# A minibinder against a bacterial MarR family transcriptional regulator

The binder covered a mostly helical surface of its target, a bacterial MarR family transcriptional regulator. This surface ran from an aromatic patch near the N-terminus, along a helix bearing several arginines, to a group of small nonpolar side chains beside a loop.

Target sequence: MSARPAPSWDPEAAPTFWINHASRLLMRQFEQRLRPLDFGMAYMPVVIALEEQGPLLQKQLAEYARVEQPTMAALLTRMERDGLIQREPHPDDKRASQISLSAKARERLPRAKEQLTEVAEQATAGLSERERATFMALLHRVVANLEPASGD

Starting design, an 80-residue minibinder: GETRAERALKRAIENLEKAEAYEGDKEKILEYLQRAWNAANDAAYFAYIKLEPVDLFEFFEAFEDFDRRFLELFRRLRAQ

Here is the predicted structure of the unmutated complex.
């Protein structure tokens, strides 16, 4: 190595580099598994919210996903085109509409969840139960350190 | 219109290409790689966290190609 001092940027020495790289590898795997079901990773926060809470307004979905209204509107338009959501008149205000999962999405969602679980198991294959528990605990601490100080 | 996620990924690829093409000292190559990596992180933020709509197939294939090339170049520099 040269004796000259240089800016010492070594991404492979930093855990954050590997967290980012692993995330990108996971995204490719998730997309490959979800595509035959007409799902995508960008859809999943919406799908999960609608499964857990039932029909929601676009504003509620944008708040849940922490994204701007135009972004959520565009995402919902694409999901509707793909047959995963539908719009219904709001039961308390017929001028308003709410978003709900389509029958297609409801039918396929258990398989989609299974695919995501299988990728997660593949990613941690060969780790002992103790190693997995430690890994999870460390990742949770990293996430907590990086989360914005809001909604705590 | 082109999303912020797509623009950031283009910027990441452009800086990676500069790093790959540069034949000068190692410090400048690393500077391009750092710019590329920062732009890639921006792209991931807008696509994954802000959920900007992207062409899912094209975006993730380009992103995977970027990551593979980035690591290959960085590891070659480290080995020198």
């Amino acid at each position: 190595m040269s004796a000259r001092p240089a800016p010492s940027w070594d991404p492979e020495a930093a855990p954050t580099f590997w967290i980012n790289h692993a995330s990108r590898l996971l995204m490719r795997q998730f997309e490959q598994r979800l595509r035959p079901l007409d799902f995508g990773m960008a859809y999943m926060p919406v799908v999960i919210a609608l499964e857990e809470q039932g029909p929601l307004l676009q504003k509620q979905l944008a708040e849940y996903a922490r994204v701007e209204q135009p972004t959520m509107a565009a995402l919902l338009t694409r999901m509707e085109r793909d047959g995963l959501i539908q719009r219904e008149p709001h039961p308390d205000d017929k001028r308003a509409s709410q978003i709900s999962l389509s029958a297609k999405a409801r039918e396929r969602l258990p398989r989609a969840k299974e695919q995501l679980t299988e990728v997660a198991e593949q990613a941690t294959a060969g780790l002992s139960e103790r190693e997995r528990a430690t890994f999870m605990a460390l990742l949770h601490r990293v996430v907590a350190n990086l989360e914005p100080a809001s909604g705590d | 219109g082109e999303t912020r996620a797509e623009r950031a990924l283009k910027r990441a690829i452009e800086n990676l290409e500069k790093a790959e093409a540069y034949e000068g000292d190692k410090e400048k190559i690393l500077e391009y790689l750092q710019r590329a990596w920062n732009a890639a992180n921006d792209a991931a933020y807008f696509a994954y966290i802000k959920l900007e709509p992207v062409d899912l197939f094209e975006f993730f294939e380009a992103f995977e190609d970027f990551d593979r090339r980035f690591l290959e170049l960085f590891r070659r520099l480290r080995a020198q």

All structures and binding changes described here were computed, and none was measured. Each variant was made from the best design so far, called the reference, and compared with it. Mutations always refer to the binder.

## The two ends of the interface

With F74W in place, predicted binding stayed about level. On binder helix 3, F74 had rested against target D10, P11 and E12. Tryptophan kept these neighbours and also reached target W9, while binder W37 lost contact with target R24. The larger ring brought no net advantage, and the starting design remained the reference.

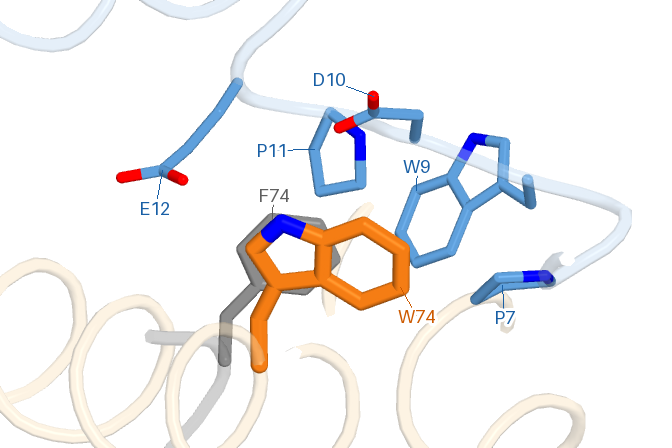
F74W, with the old side chain in gray, the new one in orange, and target P7, W9, D10, P11 and E12 in blue. Dashes in these pictures mark polar contacts in a single prediction; the text counts only contacts that most of the models share.

The L51Y variant was predicted to bind the target worse. From the loop between binder helices 2 and 3, L51 had contacted target A42, P45, V67 and L75, all nonpolar. Tyrosine could not be placed reliably, so its contacts were unknown, though a bulky ring with a polar tip may have suited this patch poorly. Leucine was kept.

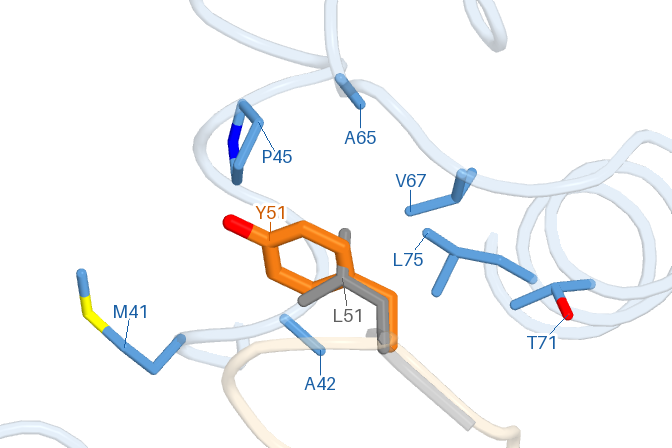
L51Y among target residues including A42, P45, V67 and L75.

Against the reference, L71F was predicted to make a better binder. Leucine at this helix 3 position had touched target F17 and H21, and phenylalanine added target W18, probably because its broad ring filled the aromatic patch more fully. Elsewhere, binder A44 gained contact with target R24, and binder L51 lost target P45 and L75. This variant became the reference.

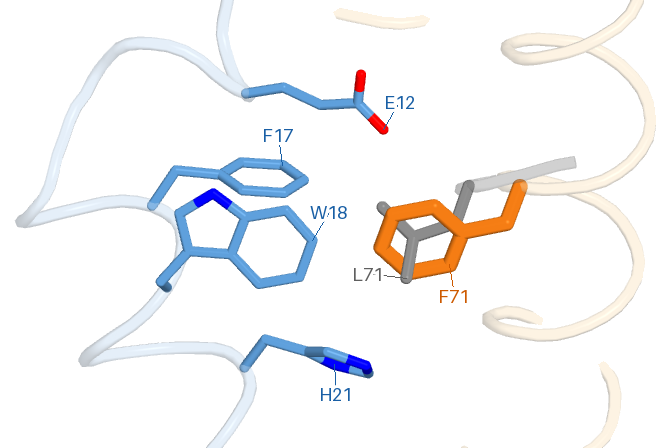
L71F beside target E12, F17, W18 and H21.

## The margins of the central helix

The modelled interaction with the target was essentially unaffected by Y48V. Tyrosine and valine at this helix 2 position both lay against target M27, which suggested that a small nonpolar group could serve the methionine about as well as a ring. The mutation was not carried forward.

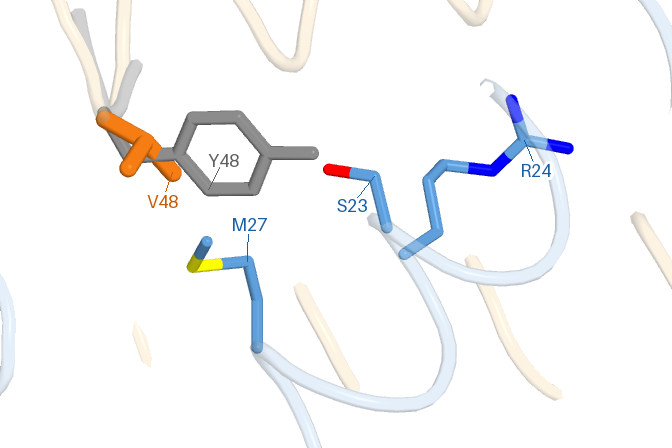
Y48V beside target S23, R24 and M27.

F74W, now on the background containing F71, was computed to be neutral for binding. Here F74 had touched target P11 and E12. Tryptophan added contact with target D10 and a hydrogen bond to target E12, but a bond at the edge of an interface may do little more than replace one to water. The reference kept F74.

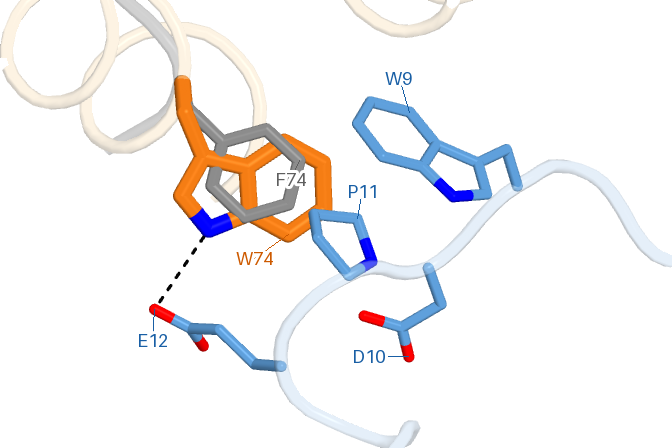
F74W beside target W9, D10, P11 and E12.

Relative to the reference, L56P did essentially nothing to predicted binding. L56, near the start of binder helix 3, had leaned on target E31 and A42, whereas proline only grazed target E31, R35 and R78. Binder L51 regained target L75, and binder F60 lost target R28. These shifts may have balanced out, and proline is often tolerated in the first turn of a helix. Leucine stayed.

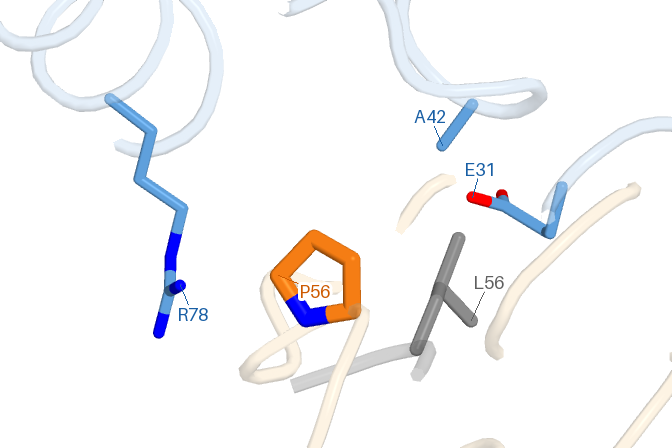
L56P with target E31, A42 and R78.

## The binder loop and the charged centre

With V54W/D67Q in place, predicted binding fell sharply. V54 in the binder loop had only skimmed target R78, while D67 on helix 3 had contacted target H21 and formed a salt bridge with target R24. Neither new side chain could be positioned with confidence. Losing the negative charge was a plausible cause, but its effect could not be separated from that of the bulky tryptophan. Both mutations were dropped.

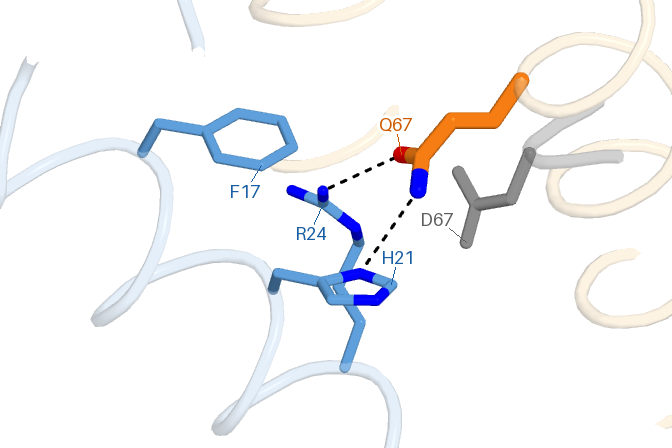
D67Q with target F17, H21 and R24.

The L51T variant was expected to bind less well than the reference. Leucine had sat against target A42 and V67, but threonine made only glancing contact with target V67 and T71. It was probably too short and polar to cover the patch. Together with the tyrosine result, this pointed to a preference for a medium-sized nonpolar side chain, and L51 remained.

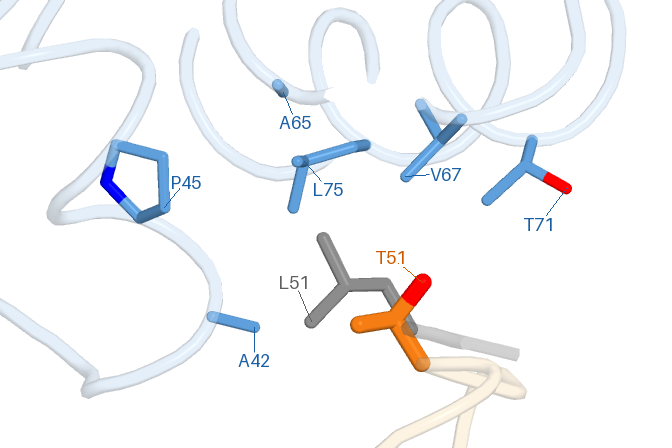
L51T among target residues including A42, V67, T71 and L75.

D67R was predicted to leave the design a far poorer binder. Arginine still touched target H21 and also reached target F17, but it replaced the salt bridge to target R24 with a close approach of two positive charges. Other contacts shifted too, with binder W37 losing target H21 and R24, and binder N41 losing target N20. Repulsion was the likeliest explanation, consistent with the earlier drop when D67 was neutralized as part of a pair. Aspartate was retained.

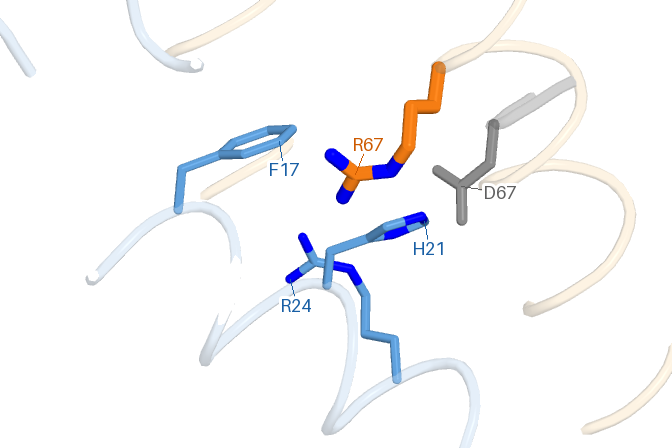
D67R with target F17, H21 and R24.

The computed interaction was about the same with I49V. Both side chains at this helix 2 position lay at the very limit of contact with target V67, so trimming one carbon presumably removed little from the interface. The reference did not change.

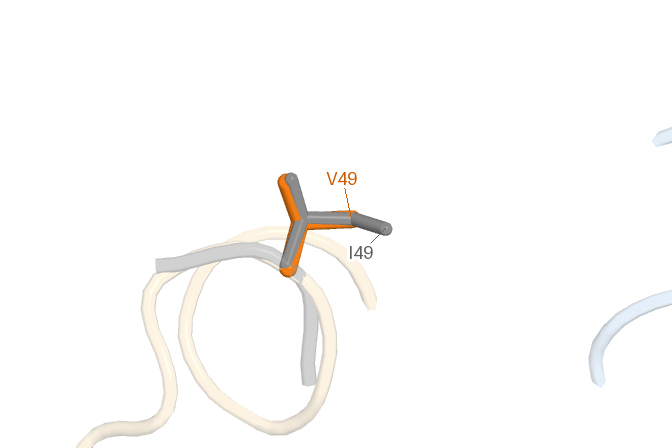
I49V, with no target residue close enough to be drawn.

## The start of binder helix 3

F57G was computed to be favorable for binding. Phenylalanine had lain against target R35, whereas glycine gave up that contact and only brushed target E31. The contacts did not explain the gain, although the ring may have been an awkward fit on this charged stretch. G57 joined F71 in the reference.

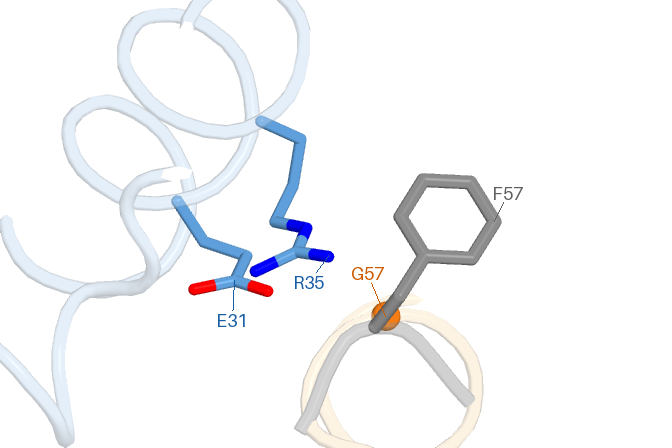
F57G beside target E31 and R35.

Relative to that reference, Y48W/L56H reduced predicted binding. Y48 had hydrogen-bonded to target S23 and touched target R24 and M27, while tryptophan kept only M27 of these and bonded to target E31. Histidine at position 56 exchanged the leucine's contacts with target E31 and A42 for contact and a hydrogen bond with target R78. The binder loop gained contacts with target A74 and R78, but binder F60 lost target M27 and R28. The new polar contacts may not have repaid the lost packing, though neither mutation could be blamed alone. The pair was set aside.

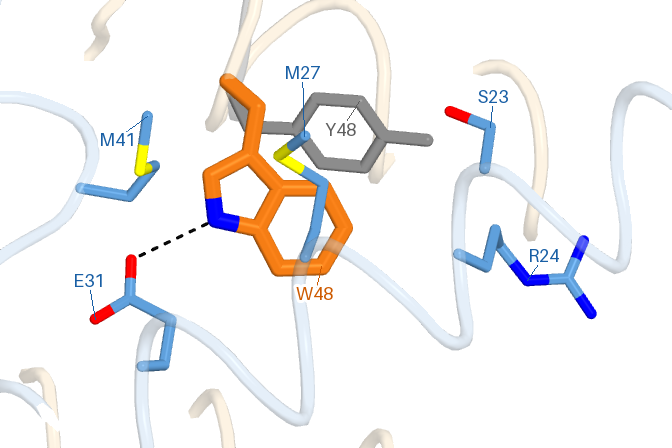
Y48W with target S23, R24, M27, E31 and M41.

## The central arginines and the aromatic patch

With A40I in place, predicted binding rose. Alanine on binder helix 2 had scarcely reached target R24, and isoleucine settled against it. Arginine has a hydrocarbon stem beneath its charged tip, so a larger nonpolar neighbour probably added useful packing without competing for the charge. I40 was carried forward.

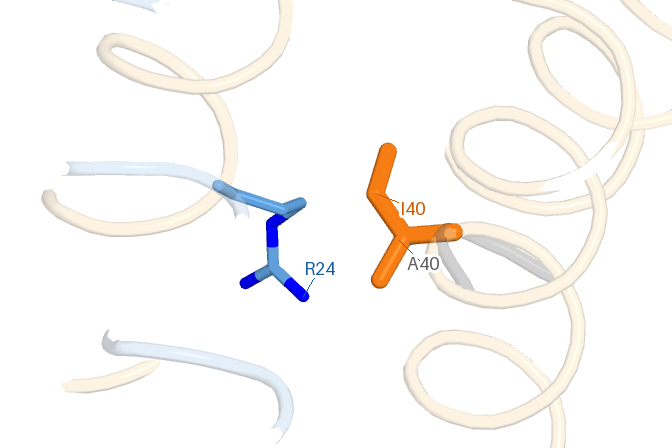
A40I beside target R24.

The modelled interaction benefited from W37Q/F63D. On helix 2, W37 had contacted target W9, F17, H21 and R24, and glutamine kept W9 and F17. On helix 3, F63 had rested on target R24, whereas aspartate formed salt bridges with both target R24 and R28. Binder D67 also gained a bridge to target R28 as binder E64 lost its own, and binder Y48 lost target S23 and R24. Better charge matching was a reasonable explanation, but neither mutation was tested alone. Both entered the reference.

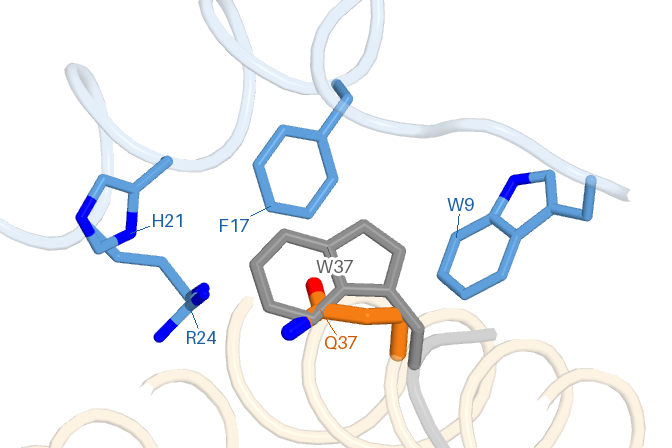
W37Q with target W9, F17, H21 and R24.

Y48V, on this newer background, was predicted to be neutral for binding. Tyrosine now contacted only target M27, and valine kept that contact while adding target M41. As before, the ring appeared dispensable, but replacing it offered no clear gain and Y48 stayed.

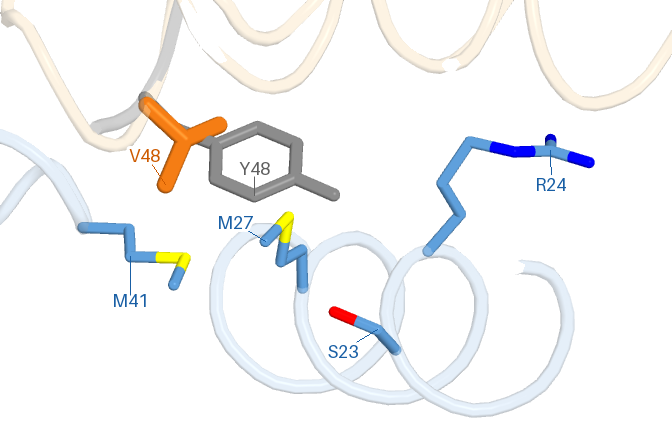
Y48V with target S23, R24, M27 and M41.

Compared with the reference, Q37I greatly reduced predicted binding. Glutamine had touched target W9 and F17, while isoleucine touched F17 alone. Both tryptophan and glutamine had reached target W9 from this position, so the shorter, branched side chain may have lacked the necessary reach. That loss alone did not clearly account for so large a drop. Q37 was kept.

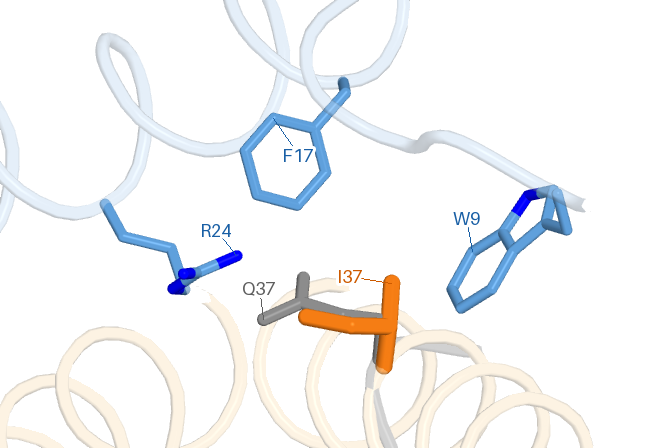
Q37I with target W9, F17 and R24.

With F74L in place, predicted binding held about level. Leucine met target P11 and E12 just as phenylalanine had. Taken with the tryptophan variants, this suggested that the edge of the site accepted hydrophobic side chains of several sizes. The reference was unchanged.

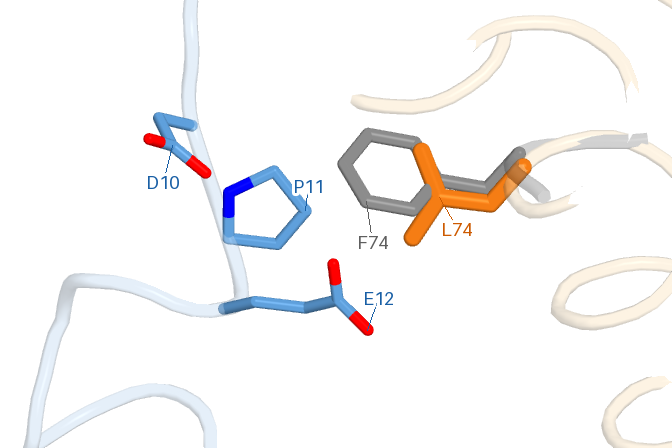
F74L beside target D10, P11 and E12.

## The whole interface

The best design overall carried W37Q/A40I/F57G/F63D/L71F. It was predicted to bind far better than the starting design, and its interface was modelled with confidence.

Final sequence: GETRAERALKRAIENLEKAEAYEGDKEKILEYLQRAQNAINDAAYFAYIKLEPVDLGEFFEADEDFDRRFFELFRRLRAQ

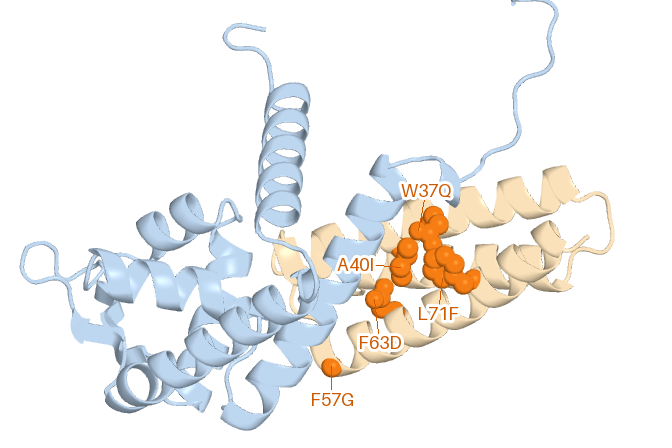
The final complex, with the target in pale blue, the binder in pale orange and the side chains that differ from the start as orange spheres.

At the centre, the predictions favored acidic side chains facing target R24 and R28, with nonpolar packing around them. Binder D67 had the strongest support, while D63 was favored only as part of a pair. Binder I40 and A44 flanked target R24, binder N41 hydrogen-bonded to it, and binder F60 covered target M27, R28 and E31.

At the aromatic patch, they favored phenylalanine at binder position 71, against target F17, W18 and H21, and a side chain at position 37 that reached target W9, as glutamine did. At the other end, leucine at binder position 51 suited target A42 and V67, and glycine was preferred to phenylalanine at position 57. Binder positions 48, 49, 56 and 74 tolerated the single mutations tried. The changes to avoid, by these predictions, were a positive charge at binder position 67 and probably any loss of its acid, isoleucine at 37, tyrosine or threonine at 51, and the Y48W/L56H combination.